# Designing a minibinder for sorting nexin-3

The target is sorting nexin-3 from Dikarya.

Target sequence: MEASPKKPEALQRPDIKQQSFAEIYGVPENFLEIEVRSPQTHGIARKMYTDYEIVCRTNIPVFKLKSSVVRRRYSDFECFREILERESTRVSIPSLPGKVFTNRFSDEVIEARREGLEKFLQTVAGHPLLQTGSKVLCAFIQDPQWDKNQWI

Starting binder sequence: MKRKRFYYFYYILENKKGEKLIFYSRAKRNGNFYVFDIDNLRPNLVSREEADKILEIFFKSENLKYYEEFLKFIPKSERFKKIVKEFLEKQ

Folding the sequences together gives this model.
Amino acid sequence: MEASPKKPEALQRPDIKQQSFAEIYGVPENFLEIEVRSPQTHGIARKMYTDYEIVCRTNIPVFKLKSSVVRRRYSDFECFREILERESTRVSIPSLPGKVFTNRFSDEVIEARREGLEKFLQTVAGHPLLQTGSKVLCAFIQDPQWDKNQWI
Amino acid sequence: MKRKRFYYFYYILENKKGEKLIFYSRAKRNGNFYVFDIDNLRPNLVSREEADKILEIFFKSENLKYYEEFLKFIPKSERFKKIVKEFLEKQ
């Protein structure tokens, strides 16, 4: 009895590559942790300001550090958002939590800003078009020597 | 802190015109399951160069021919399914 013709093995392997979703989930999980925490108010009188700690942990290669901590104040976020918007005309950049002109050092305002800034960063830092197209994203989140004047 | 970690799943689709649509799913992990943030799905058209940068960074397993398998993992959203269907059927 004559043996059946063999099909080339390479041509039939794509069916194996269409395997269960569990095998797709076996690829390393890309994750990003961003926390905005630890508000601190600095200075005296008209020089008072509050900054926040940005903690980032990630395995996504666009971020230079797997783990980082920097401090940023609200006006730094304003500058950062403006630069992002200029860099990325096809991505809608979310609004920052609103400016507050009265009681801006109250616990309520500080916490509302913390939460809003955290959500803002989680949104923009996770966006693939910002990760691949923005040069300011990684620097703002991770560079302790970030200087807004270098991004004009 | 423990609830601040998002997991990202990036996918690129191509229609008959050769246009590419990127979308991503982000999820939080709850035990052995992912809970997807379906309300933040934002598909974007991308150039070939943009798609290549994203693939280089994020996926060894990105392969457009496995799209049907991917749909089994996307949360059930009729809005999302409609967007994908219209994009794939675009003439």
């Amino acid at each position: 009895m004559e043996a059946s013709p063999k099909k080339p093995e390479a041509l039939q392997r794509p069916d194996i590559k269409q395997q269960s979703f569990a095998e797709i989930y076996g690829v390393p999980e890309n994750f990003l942790e961003i926390e905005v925490r630890s508000p601190q108010t600095h200075g005296i009188a008209r020089k008072m300001y509050t900054d926040y700690e940005i903690v980032c942990r990630t395995n996504i290669p666009v971020f230079k550090l797997k783990s980082s901590v920097v401090r940023r104040r609200y006006s730094d976020f304003e500058c950062f958002r403006e630069i992002l918007e200029r860099e990325s005309t096809r991505v809608s950049i979310p609004s920052l939590p609103g400016k507050v002109f009265t009681n801006r050092f109250s616990d309520e305002v500080i916490e509302a800003r913390r939460e809003g800034l955290e959500k803002f960063l989680q949104t923009v830092a996770g966006h693939p078009l910002l990760q691949t197209g923005s040069k300011v994203l990684c620097a703002f989140i991770q560079d302790p020597q970030w200087d807004k004047n270098q991004w004009i | 802190m423990k609830r601040k970690r998002f997991y990202y799943f990036y996918y690129i689709l191509e229609n008959k015109k050769g246009e590419k649509l990127i979308f991503y799913s982000r999820a939080k992990r709850n035990g052995n399951f992912y809970v997807f943030d379906i309300d933040n799905l934002r598909p974007n058209l991308v150039s070939r160069e943009e798609a290549d940068k994203i693939l280089e960074i994020f996926f060894k397993s990105e392969n457009l021919k496995y799209y049907e398998e991917f749909l089994k993992f996307i949360p059930k959203s009729e809005r999302f399914k409609k967007i994908v269907k219209e994009f794939l059927e675009k003439q």

All structures and effects described here are computed predictions of the binding interface, not measurements.

## 1. F9M+F70A

Predicted affinity after F9M+F70A is reduced, and the complex cannot be modelled reliably. Neither Phe9, in the binder's first strand, nor Phe70, in its second helix, has a lasting target contact. Removing their rings may instead weaken the binder's own fold. The starting design stays.

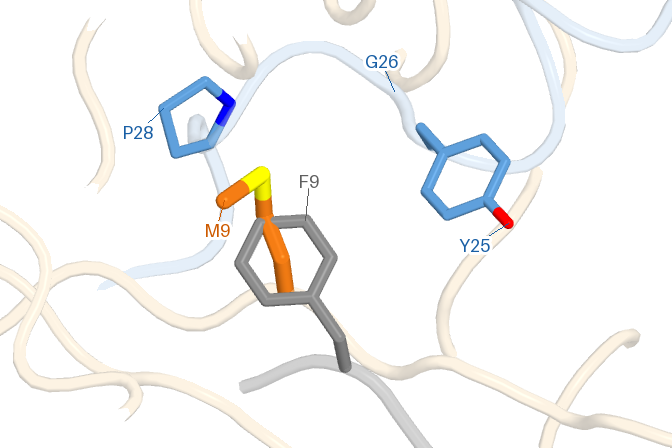
F9M with target Tyr25, Gly26 and Pro28, showing the old side chain in gray, the new in orange and target residues in blue. Throughout, dashed lines are the polar contacts of just the one model drawn; a bond that most other predictions lack is treated as absent in the text.

## 2. Y7F+E50D+F58I

My prediction is that Y7F+E50D+F58I greatly weakens binding, leaving the binder's placement uncertain. In the starting design, Tyr7 rests on target Glu29 and Phe31, Glu50 forms a salt bridge with target Arg90, and Phe58 lies against target Ile60 and Gln131. A shorter aspartate might not reach Arg90, but any of the substitutions could be responsible.

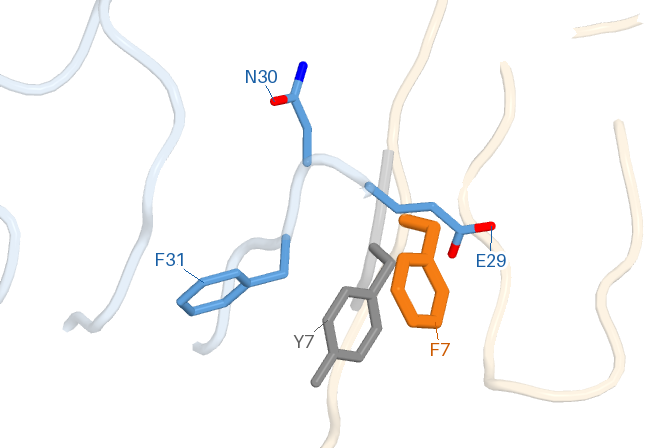
Y7F with target Glu29, Asn30 and Phe31.

## 3. F58Y+Y66S

Adding F58Y+Y66S should make binding weaker, and no dependable complex emerges. Tyrosine brings a hydroxyl into the site that Phe58 fills beside target Ile60. Serine is probably too short to keep Tyr66's hydrogen bond to the backbone of target Lys17.

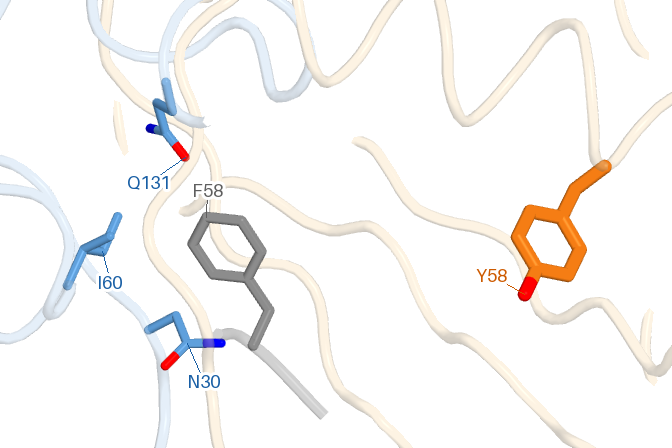
F58Y laid onto the earlier design's pose, with target Asn30, Ile60 and Gln131.

## 4. F6L+Y10N+F73E

The binder with F6L+Y10N+F73E is predicted to be a much weaker hit than the starting design, with no clear binding mode. Each lost ring had a target partner: Phe6 meets Gln122, Tyr10 touches Pro128 and hydrogen-bonds to the Gly126 backbone, and Phe73 meets Phe21 and Tyr25. Their contributions cannot be separated here.

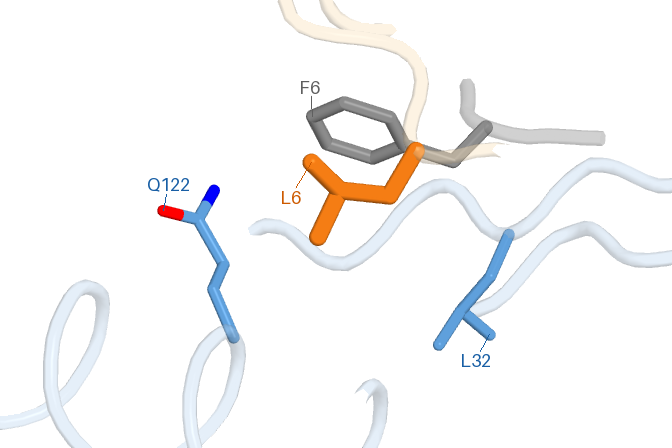
F6L with target Leu32 and Gln122.

## 5. F58L+S61P

F58L+S61P makes predicted binding stronger. Leu58, in the binder's first helix, keeps the backbone hydrogen bond to target Asn30 but trades target Ile60 and Gln131 for Pro128 and Thr132. The binder shifts, bringing its Glu50 against target Leu129 and its Ile54 against target Thr132. Binder Tyr10 loses its hydrogen bond, and Ile57 leaves target Pro61.

The smaller leucine may let the helix settle onto this largely nonpolar patch. Binder position 61 makes no stable contact before or after, though proline could help by stiffening its loop. Both substitutions are carried forward as the best design so far.

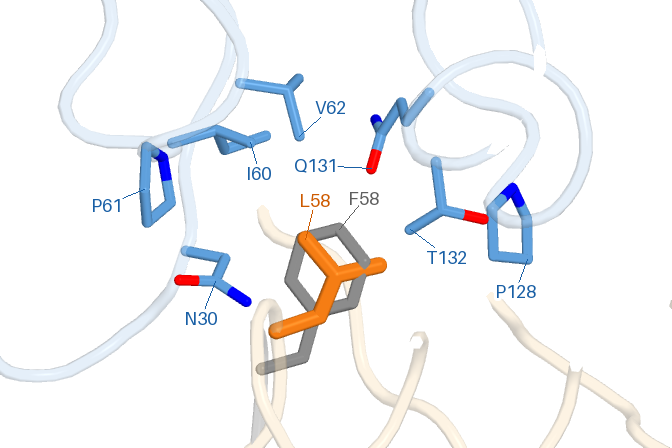
F58L, with the old binder laid onto the new pose, beside target Asn30, Ile60, Pro128, Gln131 and Thr132.

## 6. L45R+K53L

Computed affinity after L45R+K53L is sharply reduced, and the pose becomes uncertain. Binder Lys53 lies along target Thr132 and hydrogen-bonds to its backbone, which a leucine side chain cannot do. Binder Leu45 bonds through its backbone to target Arg90, so arginine here may bring positive charges together.

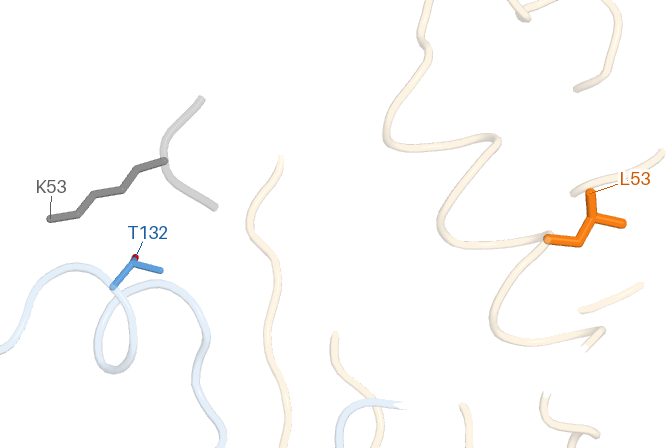
K53L laid onto the earlier design's pose, with target Thr132.

## 7. R5F

I expect R5F to weaken binding greatly, and the model cannot place the binder with confidence. Arg5, just before the binder's first strand, lies against target Phe31 and forms a salt bridge with target Glu33. Phenylalanine offers nonpolar surface but no charge, so losing that bridge is the likely cost.

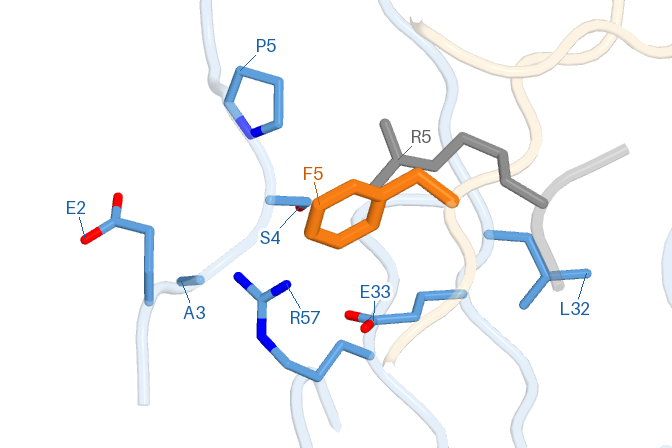
R5F with target Leu32, Glu33 and Arg57.

## 8. K4L+N32A

Adding K4L+N32A should make binding much weaker, with no trustworthy pose. Binder Lys4 forms a salt bridge with target Glu118 that leucine cannot replace. Binder Asn32 has no persistent target contact, but it may help shape its loop.

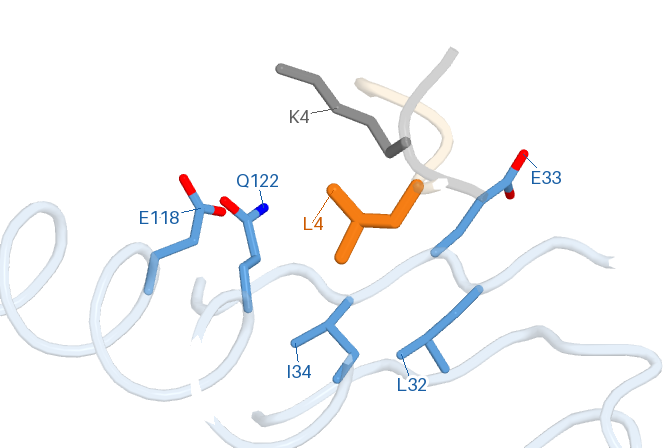
K4L with target Glu33, Glu118 and Gln122.

## 9. Y8I+E62Y

The binder with Y8I+E62Y is predicted to be a far weaker hit than the best design so far, and its position is unresolved. Tyr8 pairs backbones with target Asn30 while its ring covers target Leu32 and Gly126. Isoleucine suits strands but lacks that broad, flat face. Binder Glu62 touches target Pro28, where a bulkier tyrosine could also interfere.

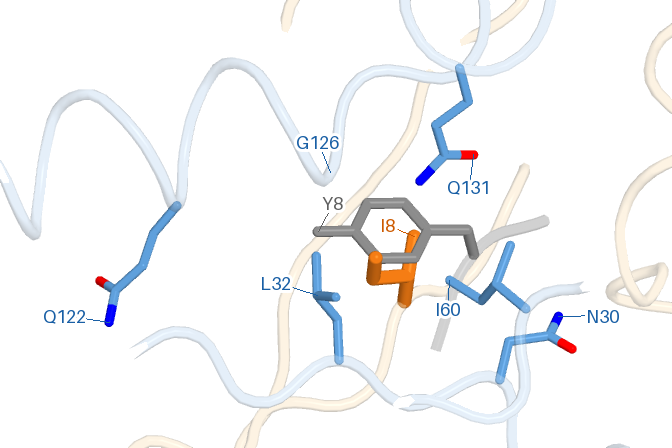
Y8I with target Asn30, Leu32 and Gly126.

## 10. Y8F

Y8F makes predicted binding much weaker, again without a reliable complex. Phenylalanine keeps the ring that meets target Leu32 and Gly126, removing only the hydroxyl. That group seems to matter, and isoleucine lacks it too. The contacts do not show why, since Tyr8's hydrogen bond to the target uses its backbone.

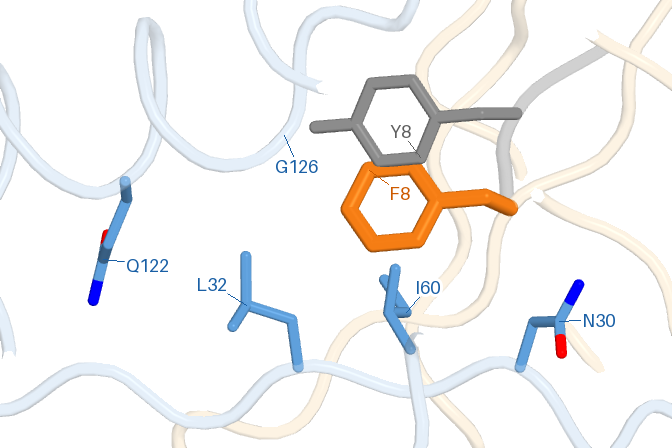
Y8F with target Asn30, Leu32 and Gly126.

## 11. F6L+F80K

Predicted affinity after F6L+F80K is greatly reduced, and no convincing pose is found. Binder Phe6 pairs backbones with target Leu32 and leans on target Gln122, interactions that leucine could in principle keep. Phe80, in the binder's third helix, has no steady target partner, so a charge there may disturb the fold.

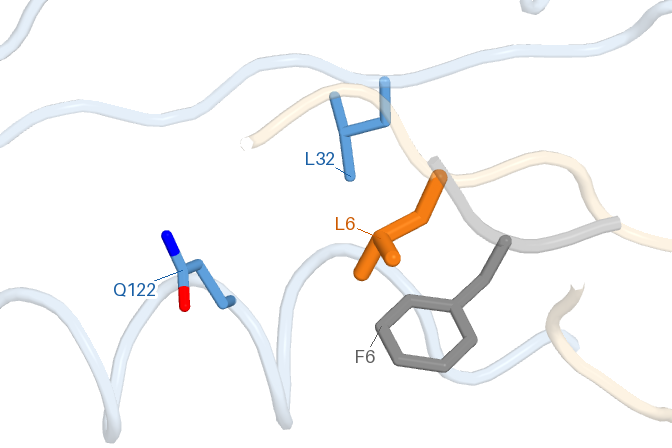
F6L with target Leu32 and Gln122.

## 12. F9N

My expectation is that F9N weakens binding severely, leaving the complex poorly defined. Binder Phe9 makes no lasting target contact, but it directly follows Tyr8 in the strand that pairs with the target. Together with the earlier methionine variant, this suggests that its ring supports that strand.

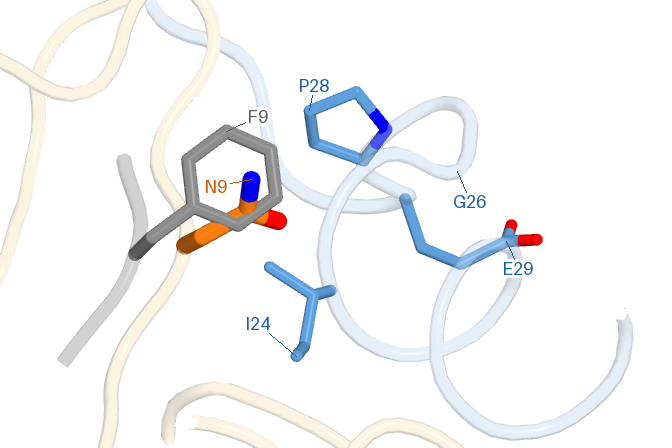
F9N with target Ile24, Gly26, Pro28 and Glu29.

## 13. N63P

Adding N63P should make binding far weaker, and the binder has no dependable placement. Its Asn63 sits in a loop against target Pro28. Proline removes both the side-chain amide and the backbone NH and restricts the chain, which may distort this contact.

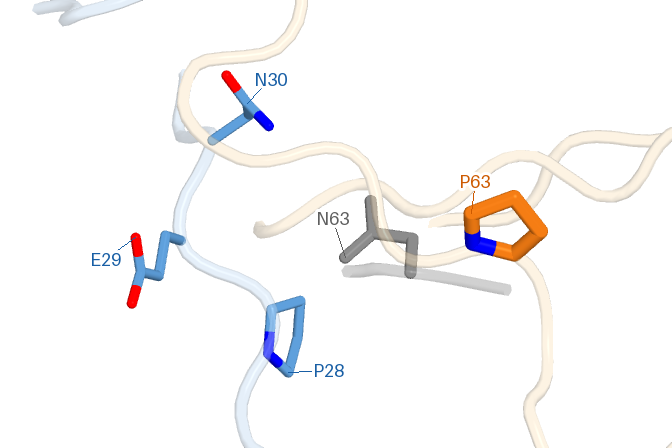
N63P with target Pro28, Glu29 and Asn30.

## 14. F73E

The binder with F73E is predicted to be a stronger hit than the best design so far. By this stage, Phe73 in the second helix no longer holds a target contact, and glutamate makes none either. The pose shifts so that binder Ile54 reaches target Leu129, while binder Lys4 stops resting against target Glu118.

The benefit appears indirect, perhaps because a polar side chain suits a position away from the interface. F73E was also part of design 4, so a substitution's effect can depend on its companions and background. It is carried forward.

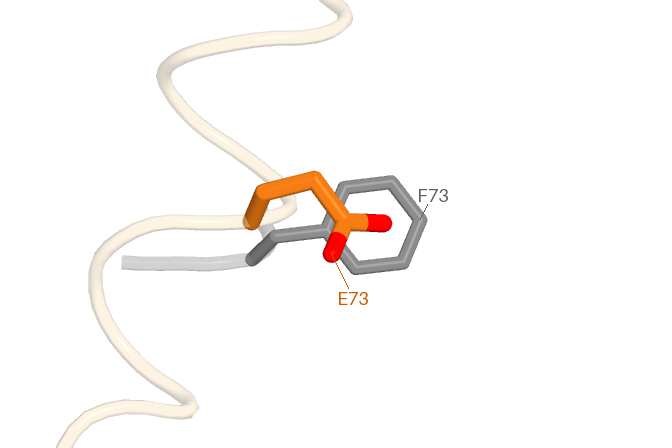
F73E, with the old binder laid onto the new pose and no target residue close enough to draw.

## 15. F6L+I22M+L58H

F6L+I22M+L58H makes predicted binding weaker. Leu6 keeps Phe6's contacts, and Met22 adds target Leu129 to the Pro128 contact. His58 hydrogen-bonds to target Asn30 and Gln131 and touches Ile60, but leaves Pro128 and Thr132.

As the binder shifts, its Ile57 gains target Val62. However, its Tyr8 loses backbone pairing with target Asn30, its Lys53 loses the bond to target Thr132, and its Ile54 leaves that residue. The new contacts apparently do not make up for these losses.

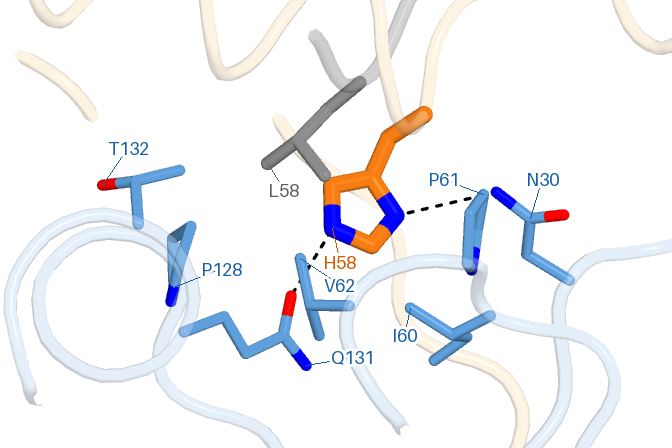
L58H with target Asn30, Ile60, Pro128, Gln131 and Thr132.

## 16. F6L+I57L

Modelled affinity after F6L+I57L is reduced. Leu6 again preserves the contacts with target Leu32 and Gln122, while Leu57 keeps target Thr132 and adds Val62. In the shifted pose, binder Lys4 meets target Glu35, binder Tyr10 meets target Pro128, and binder Glu62 moves from target Pro28 to Val27. These changes do not explain the decline. Every design containing F6L has scored lower, although it never appears alone.

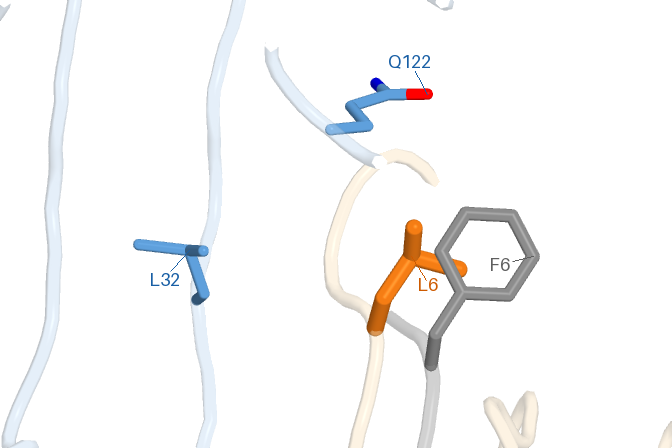
F6L with target Leu32 and Gln122.

## 17. I22Y

My prediction is that I22Y greatly weakens binding. Position 22, in the binder's second strand, touches target Pro128 with either side chain. Binder Leu64 gains target Arg13, but binder Asn44 loses its hydrogen bond to the target's Arg90 backbone, and binder Ile54 leaves target Thr132. The larger ring may crowd the packing around Pro128.

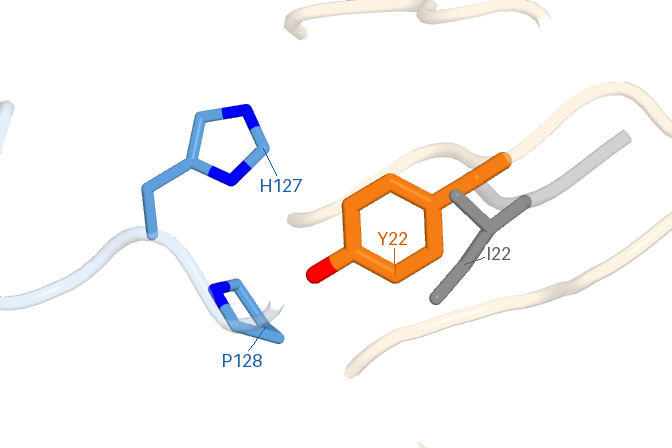
I22Y with target His127 and Pro128.

## 18. Y24H+L41S+K81Q

Adding Y24H+L41S+K81Q should make binding tighter. Like Tyr24, His24 in the binder's second strand lies against target His127 and Pro128, and its smaller, nitrogen-bearing ring adds a hydrogen bond to His127. Binder positions 41 and 81 have no steady target contact before or after. Binder Arg3 is also no longer close to the like-charged target Arg57. The new bond is a plausible benefit, but no variant isolates it. All three substitutions are kept.

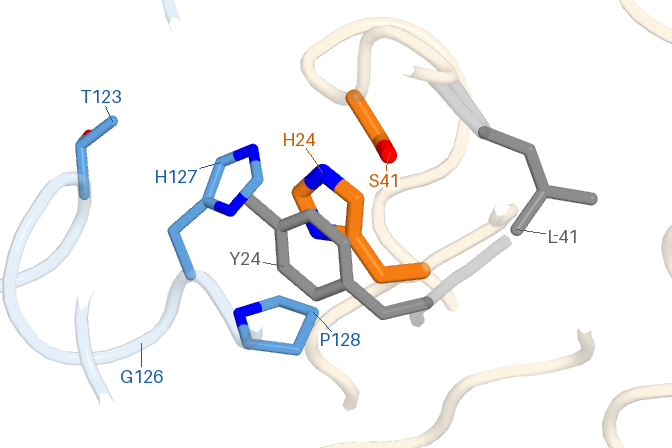
Y24H+L41S with target Thr123, Gly126, His127 and Pro128.

## What this target wants from a binder

Design 18 is the best overall, carrying Y24H+L41S+F58L+S61P+F73E+K81Q. It is predicted to bind far better than the starting design, with a confidently modelled interface.

Final binder sequence: MKRKRFYYFYYILENKKGEKLIFHSRAKRNGNFYVFDIDNSRPNLVSREEADKILEILFKPENLKYYEEFLKEIPKSERFQKIVKEFLEKQ

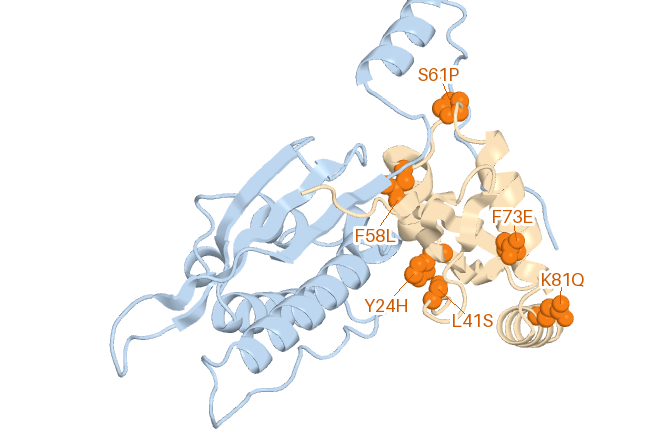
The whole final complex, with the target in pale blue, the binder in pale orange and side chains that differ from the start as orange spheres.

The predictions favor a binder strand that pairs with target Asn30 and Leu32 through Tyr8 and Phe6. Position 8 needs tyrosine rather than phenylalanine, and position 6 is safest left aromatic. Alongside them, binder Tyr7 covers target Glu29 and Phe31, and Arg5 supplies a positive charge for target Glu33.

They also favor moderately sized aliphatic side chains, here binder Ile22, Ile54, Ile57 and Leu58, on the patch formed by target Pro128, Leu129 and Thr132. Polar partners surround it: binder His24 bonds to target His127, binder Glu50 pairs with target Arg90, and binder Lys53 reaches the target's Thr132 backbone.

The predictions argue against a bulky ring at binder position 22, proline at 63, and nonpolar replacements for Arg5 or, less certainly, Lys4 and Lys53. Residues without target contacts need individual judgment: Phe9 is best kept, whereas position 73 favors glutamate once it is clear of the target.